Student: The target is a secretion system C-terminal sorting domain-containing protein from an Ignavibacteriota bacterium, possibly just one domain of it. The binder is a nanobody.

Target: MKNLITSVEQIDNIPVDFSLKQNYPNPFNPSTTIEYSIPSRNHVTLKVYDVLGKEVTTLVSDTKPSGNYQVSFDANNLSSGVYFYRIIAGNFQEVRKMILSK

Starting nanobody: QVQLVESGGGLVQAGGSLRLSCAASGRISSDSNYGWFRQAPGKEREFVAVVMWMFGWTDYAHSVKGRFTISRDNAKNTVYLQMNSLKPEDTAVYYCAVLDEDDDDDDTVYWGQGTQVTVSS

Computed backbone of the complex, before any changes:
């Protein structure tokens, strides 16, 4: 068991590619987790929008090293409905739908 | 100010088709998000179809997927909803909506007055 934590690093934590995963749970009430991966250092923007594309909030807006990340979204102050979340990291963009069911 | 006017609603038998139009009175950016929503009596307004220009994304409510198609004619400043294989459950007032990104106001969403669609069994 020992050993590998402080002296050996990296090999098994390098993402191969950019990704944005489906939030979990979905539908959610009132909190959900969004996971994403970036294979290289990038400025990452992750924002939530309502069904007409009006910005609701910014979950991430920061420069991140390569890695796998997760962020919590708390929708206590929002109405039930369909929402979207979009990641932008360099040339990578992806949007997914999530359902708030209060 | 932009005004939206829906047309094309009416009474139709189950299994039939209707095409809704939404004409805008003012200039709308080609970058605008737009969509169709509906509200049945005693229910909350629900999304039907949306084009999210900023995402390059078109999405449909599960209940209408494969039956309804949203489209836009920029030259005519008009948004359409083609509704096929209509069911009684599609009975509602249908509204078009446009979000214009050049407006930073909380009231940037423009809504039409609605057009009634009634599907008889």
């Amino acid at each position: 068991m020992k050993n590998l934590i402080t002296s050996v690093e990296q090999i098994d934590n390098i993402p191969v590619d950019f990704s944005l995963k489906q939030n979990y749970p979905n539908p959610f009430n009132p909190s959900t987790t969004i996971e994403y991966s970036i294979p290289s250092r990038n400025h990452v923007t992750l924002k939530v929008y309502d069904v007409l594309g009006k910005e609701v909030t910014t979950l991430v807006s920061d420069t991140k090293p390569s890695g796998n990340y997760q962020v919590s979204f708390d929708a206590n102050n929002l109405s039930s409905g369909v929402y979207f979340y979009r990641i932008i990291a360099g040339n990578f963009q992806e949007v997914r739908k999530m359902i708030l069911s209060k | 100010q932009v005004q939206l006017v829906e047309s094309g609603g009416g009474l139709v038998q189950a299994g039939g088709s209707l095409r809704l139009s939404c004409a805008a009175s003012g200039r709308i950016s080609s970058d605008s998000n737009y969509g169709w929503f509906r509200q049945a009596p005693g229910k909350e307004r629900e999304f039907v179809a949306v084009v999210m220009w900023m995402f390059g994304w078109t999405d449909y409510a599960h209940s209408v997927k494969g039956r309804f198609t949203i489209s836009r004619d920029n030259a005519k400043n008009t948004v359409y909803l083609q509704m096929n294989s209509l069911k009684p459950e599609d009975t509602a007032v249908y509204y078009c909506a446009v979000l214009d990104e050049d407006d930073d106001d909380d009231d940037t969403v423009y809504w039409g007055q609605g057009t009634q669609v009634t599907v008889s069994s």

What is the site like?

Tutor: Numbering each chain sequentially, it comprises a target loop, D50, V51, L52, G53 and K54, and strand residues Y49, V82, F84, R86, V95 and K97. Every structure and binding verdict here comes from computation, not experiment. Each step makes replacements in the template, the best nanobody so far, and is judged against it.

Student: Binder V50 grazes target V51, and binder W57 rests on target F84 and V95. Would V50R with W57F be worth keeping?

Tutor: No, predicted binding declines sharply, and no reliable pose emerges. Arginine may be too large and charged for this greasy spot, but the replacements aren't separated.

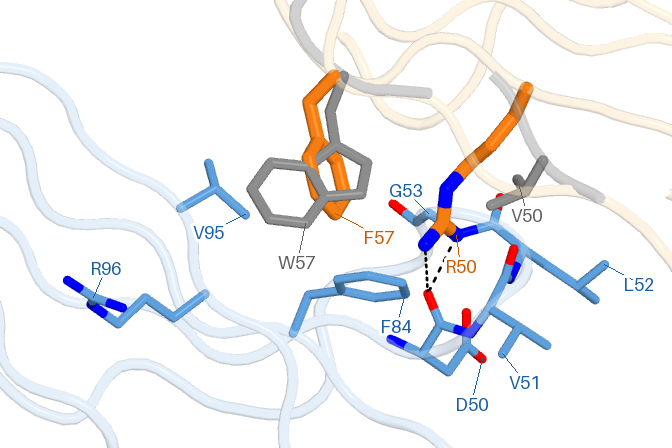
V50R and W57F near target V51, F84 and V95, with old side chains gray, new ones orange and target residues blue. Here and below, any dashes link polar atoms that lie close in one sampled model; the description keeps to bonds found in a majority of the models.

Student: Binder M52, in CDR2, touches target V51, L52, G53 and F84. If only improvements count, does M52L qualify?

Tutor: It qualifies; predicted binding goes up, and it enters the template. Leucine keeps target L52, G53 and F84, although binder F55 loses target F84. A less flexible hydrophobic side chain may settle more readily here.

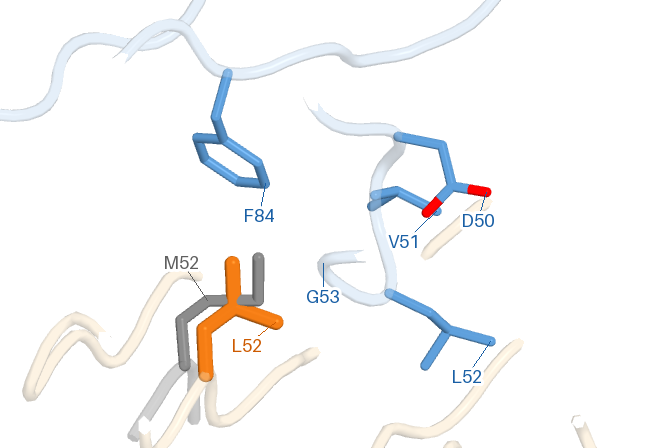
M52L beside target V51, L52, G53 and F84.

Student: Binder W57 lies against target F84 and V95. What happens with W57V?

Tutor: Predicted binding increases greatly, so this becomes the template. Valine touches only target F84, and binder M54 loses target Y49. Lost contacts don't explain a gain; perhaps tryptophan is too bulky to sit comfortably.

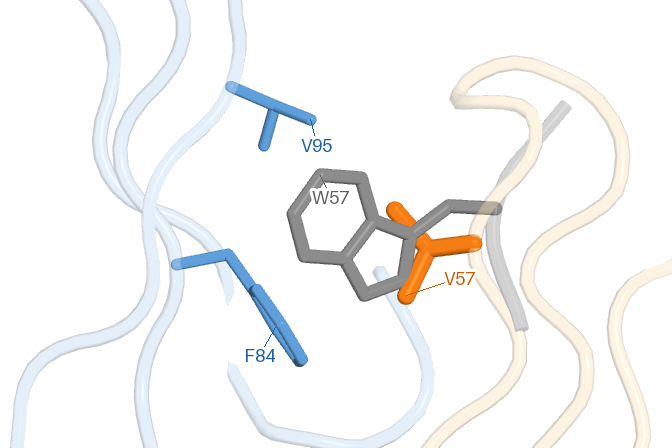
W57V beside target F84 and V95.

Student: Binder L99, in CDR3, covers target L52, G53 and K54. Does L99A make the binder less effective?

Tutor: Yes, less effective in the prediction. Alanine only brushes target L52 and is probably too short to cover the loop.

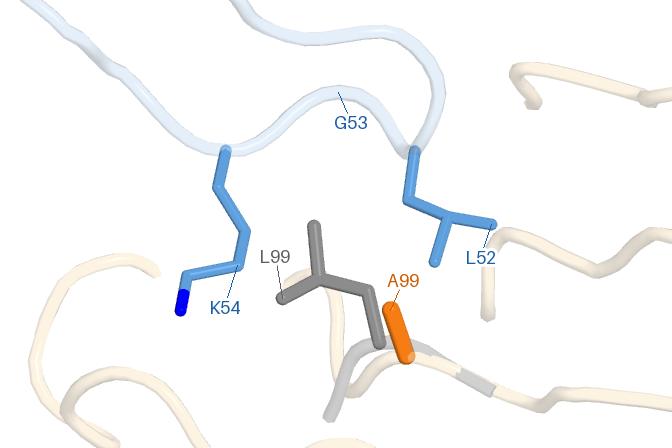
L99A beside target L52, G53 and K54.

Student: Binder L52 meets target L52, G53 and F84. Does L52F make the nanobody stickier?

Tutor: No, it is predicted to be far less sticky, with no dependable pose. A rigid ring may not fit where leucine does.

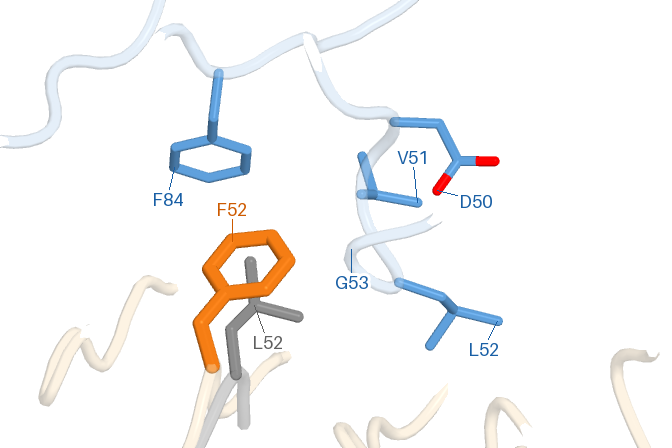
Binder L52F near target V51, L52, G53 and F84.

Student: Binder V98, in CDR3, hardly reaches target L52. Would V98I be worth adopting?

Tutor: Not especially; computed binding barely changes, so the template stands. Isoleucine's contact is just as marginal, suggesting its extra carbon has little to meet.

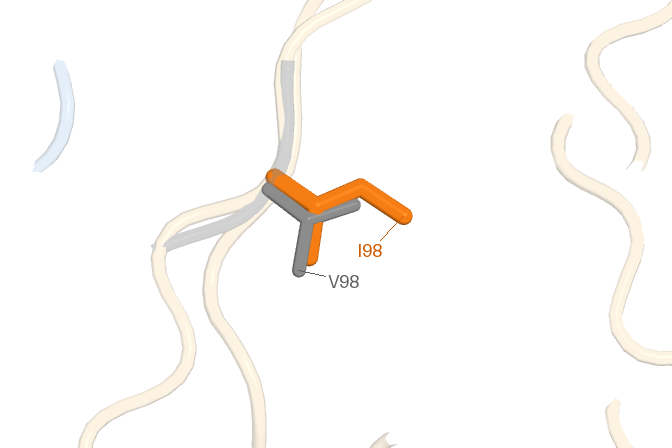
V98I, with no target residue close enough to draw.

Student: Binder Y34, in CDR1, and V98 both skim target L52, while binder F55 contacts target Y49, R86 and V95. Do Y34G, F55L and V98Q together count as an improvement?

Tutor: They don't; predicted binding is flat, and none is kept. Glycine still skims target L52, leucine holds target Y49 and R86, and glutamine has no steady contact. Binder V57 gains target V95 and binder A97 gains target L52, possibly offsetting the losses.

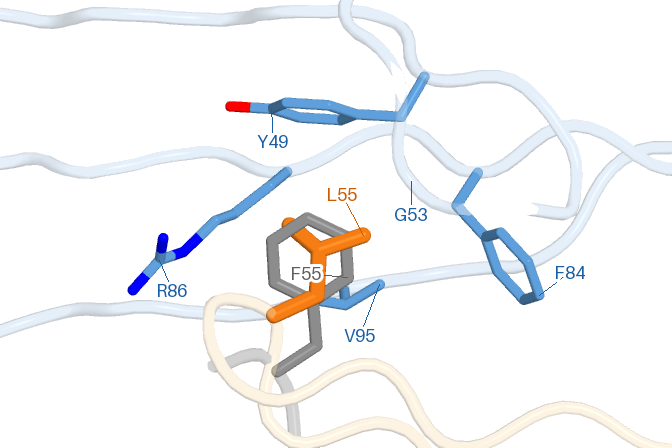
F55L near target Y49, R86 and V95.

Student: Binder Y34 skims target L52, binder L52 meets the target's loop and F84, and binder F55 covers target Y49, R86 and V95. What happens with Y34L, L52G and F55S?

Tutor: Predicted binding decreases steeply, leaving no trustworthy pose. Glycine and serine plausibly remove too much hydrophobic surface, though no single replacement can be blamed.

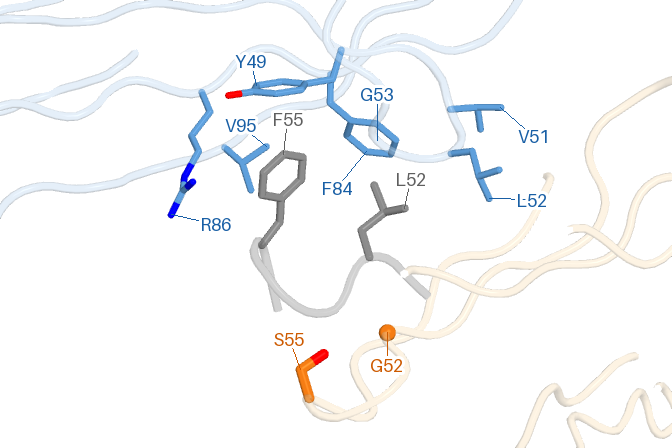
L52G and F55S laid onto the template's pose, near target Y49, L52, F84 and R86.

Student: Binder V98 only grazes target L52. Does V98Y render the binder less effective?

Tutor: No; it is modelled as about equally effective, and the template stays. Tyrosine finds no lasting contact, though binder M54 picks up target Y49 and G53. This side chain probably points away from the interface.

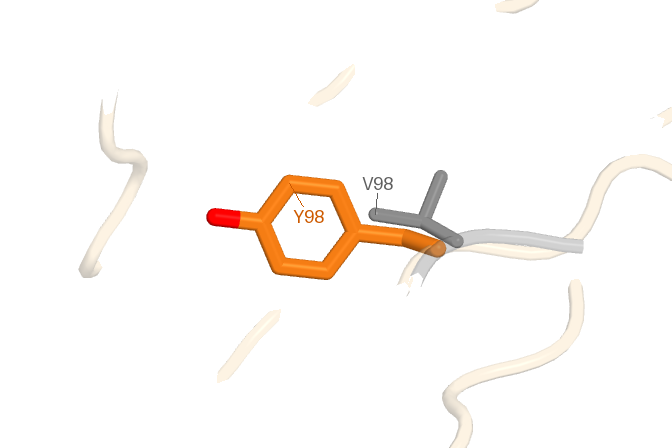
V98Y, with no target residue near enough to show.

Student: Binder L52 touches target L52, G53 and F84, and binder V57 also touches that F84. Is the nanobody stickier with L52F and V57F?

Tutor: No, much less sticky by prediction. Binder F52 adds target V51, binder F57 trades target F84 for V95, and binder V50 loses target V51. Binder N33 and M54 gain contacts too, but more contact need not mean better fit. L52F is already costly alone, so it could explain the drop.

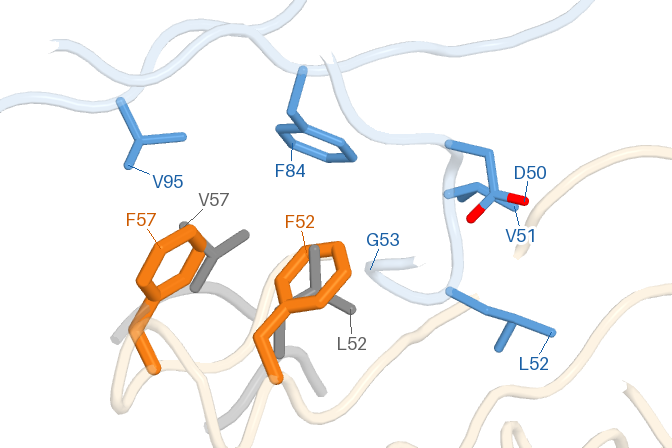
L52F and V57F near target V51, L52, F84 and V95.

Student: Binder F55 sits against target Y49, R86 and V95, and binder L99 against target L52, G53 and K54. Would F55Y with L99K be worth keeping?

Tutor: No, expected binding declines sharply, without a reliable pose. Lysine might repel target K54, or tyrosine's hydroxyl might be awkward to bury; this step cannot tell which.

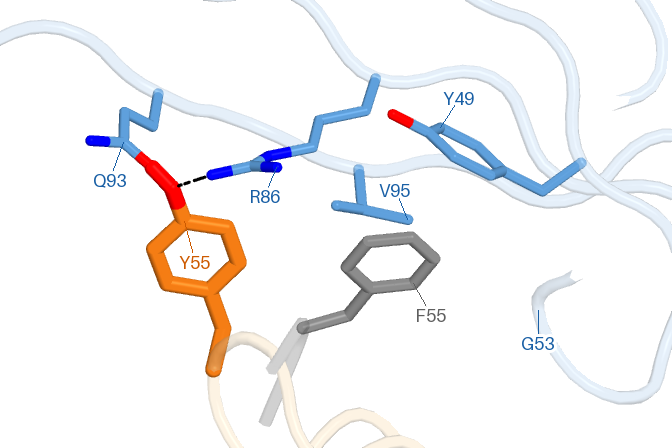
F55Y near target Y49, R86, Q93 and V95.

Student: Binder N33, in CDR1, hydrogen-bonds to the backbone of target L52. Does N33V make the cut?

Tutor: It doesn't; predicted binding goes far down, and the pose is uncertain. Valine's side chain cannot form that hydrogen bond, a likely cause.

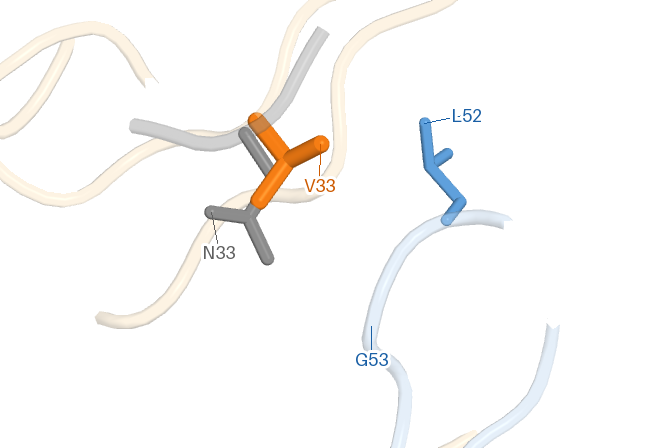
N33V laid onto the template's pose, beside target L52 and G53.

Student: Binder F55 contacts target Y49, R86 and V95, and binder V109, in CDR3, contacts target L52. What do F55L and V109E do to binding?

Tutor: Predicted binding increases, and both join the template. The new side chains keep those partners, although glutamate sits near the like charge of target D50. Binder L52 gains target V51, binder V57 gains target V95, and binder M54's backbone hydrogen-bonds to target R86, while binder D107 loses target K54. CDR2 may seat better, but neither replacement earns the credit alone.

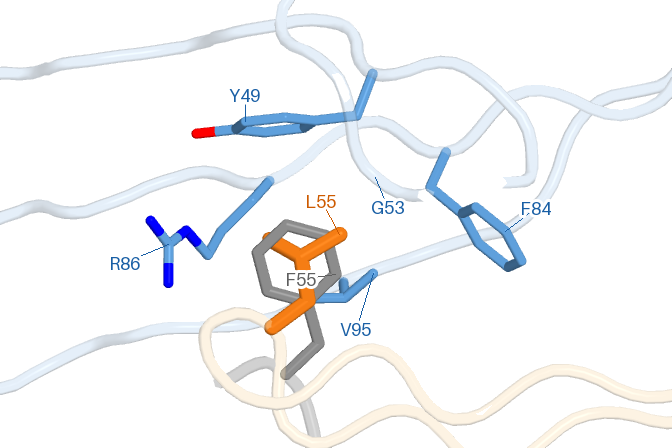
F55L beside target Y49, F84, R86 and V95.

Student: Binder N33 still bonds to the backbone of target L52. Does N33S make the binder less effective?

Tutor: Yes, it is predicted to be less effective. Serine scarcely reaches target L52. Since valine also loses, the position seems to need both asparagine's polarity and its reach.

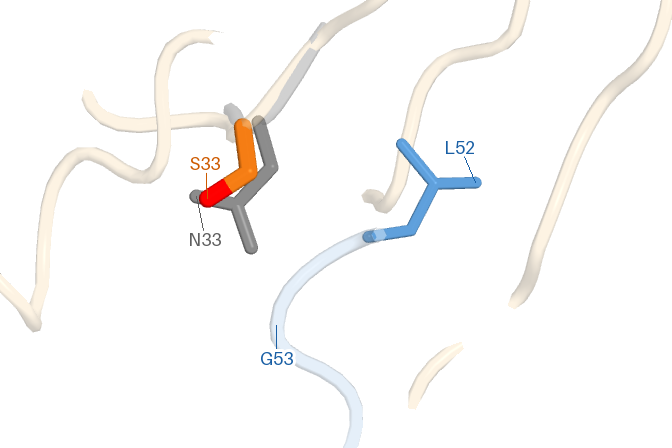
N33S beside target L52 and G53.

Student: Binder W53, in CDR2, has no steady contact, binder L99 covers target L52, G53 and K54, and binder E101 brushes target G53. Do W53P, L99H and E101I make it stickier?

Tutor: Yes, stickier in the prediction, and all are carried forward. Histidine hydrogen-bonds to the backbone of target L52 and leans on target K54, while binder N33 adds packing against target L52. Proline and isoleucine make no steady contact. The new bond is a plausible cause, but the other replacements could help by shaping the binder's loops.

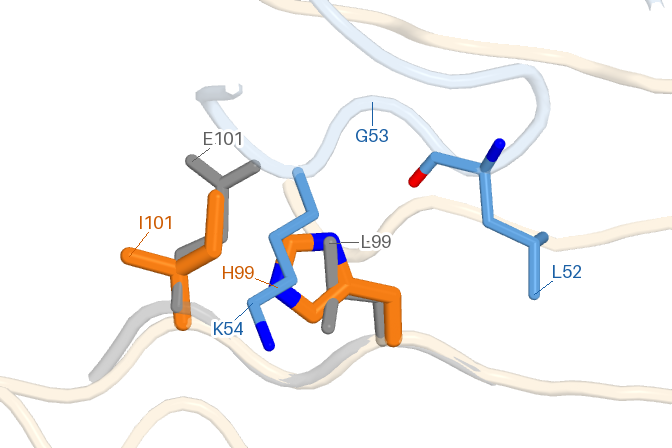
L99H and E101I near target L52, G53 and K54.

Student: Binder L52 nestles against target V51, L52, G53 and F84, and binder M54 now just grazes target R86. Would L52Y with M54A be worth adopting?

Tutor: No, predicted binding declines heavily. Tyrosine hydrogen-bonds to the backbone of target V51 and keeps the other partners, and alanine still grazes target R86. But binder V50 loses target V51. As with phenylalanine, the ring may disturb the fit, though M54A could contribute.

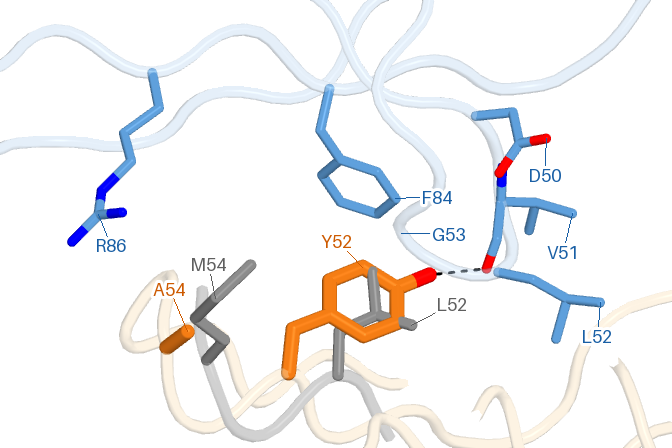
L52Y and M54A near target V51, L52, F84 and R86.

Student: Binder G35 skims target L52, binder D59 forms a salt bridge with target K97, and binder D107 rests on target K54. Do G35P, D59S and D107N qualify as an improvement?

Tutor: They don't; computed binding falls a long way. Proline presses on target V51 and L52, serine touches target F84, and asparagine hardly reaches target K54. The salt bridge disappears, though binder Y60's backbone bonds to target K97. Binder F37, V50 and L52 each lose contact with part of the target loop. Lost charge pairing or crowding by proline could be responsible.

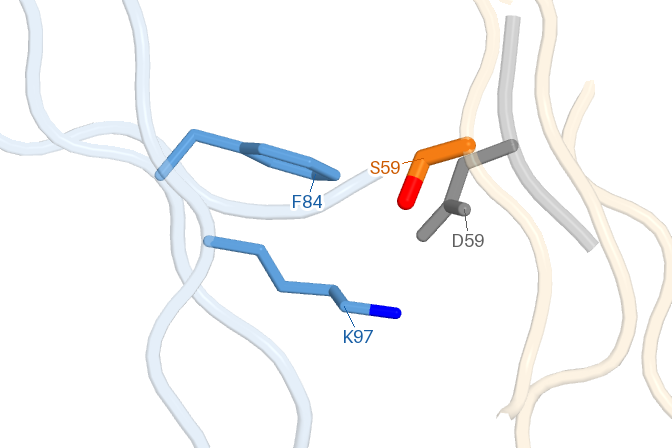
D59S beside target F84 and K97.

Student: Binder L55 touches target Y49 and R86, binder V57 touches target F84 and V95, and binder E109 lies on target L52, near target D50. What happens with L55W, V57F and E109V?

Tutor: Predicted binding decreases. Tryptophan adds target F84 and V95, phenylalanine keeps both, and valine only brushes target L52. Binder V50 shifts from target V51 to target L52 and F84, and binder Y60's backbone bonds to target K97. The rings may displace CDR2, or losing glutamate's packing may matter.

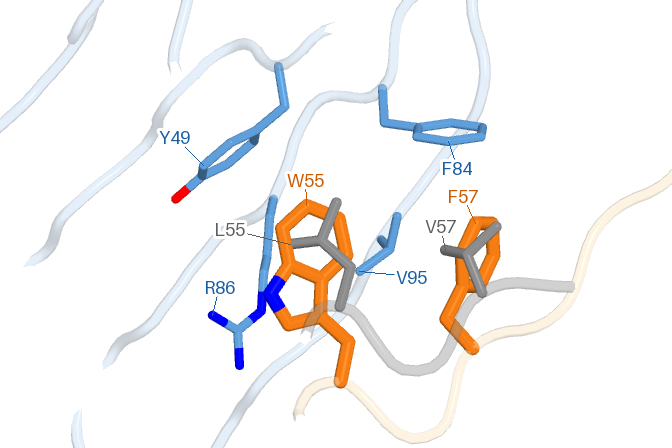
L55W and V57F near target Y49, F84, R86 and V95.

Student: Which design is best overall?

Tutor: The template carrying M52L, W53P, F55L, W57V, L99H, E101I and V109E. It is predicted to bind far better than the start, with a confidently modelled interface.

Final nanobody: QVQLVESGGGLVQAGGSLRLSCAASGRISSDSNYGWFRQAPGKEREFVAVVLPMLGVTDYAHSVKGRFTISRDNAKNTVYLQMNSLKPEDTAVYYCAVHDIDDDDDDTEYWGQGTQVTVSS

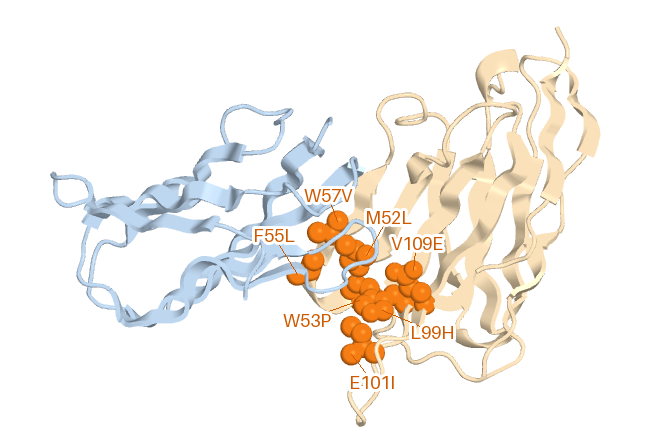
The final complex, with the target pale blue, the binder pale orange and side chains that differ from the start as orange spheres.

Student: So what does this target want from a binder?

Tutor: The predictions favor a snug hydrophobic cradle around target V51 and L52, built from binder F37, F47, V50, L52, A97 and W111. They favor hydrogen bonds to the backbone of target L52 from binder N33 and, less certainly, H99. Across the target's strands they prefer compact aliphatic side chains: clearly valine at binder position 57, and possibly leucine at 55. Binder D59's salt bridge to target K97 looks worth preserving, though it is never changed alone.

On the binder, they argue against aromatic rings at 52, bulk at 57, valine or serine at 33, and alanine at 99, while position 98 seems indifferent. Side chains that fit tend to fare better than those that simply touch more of the target.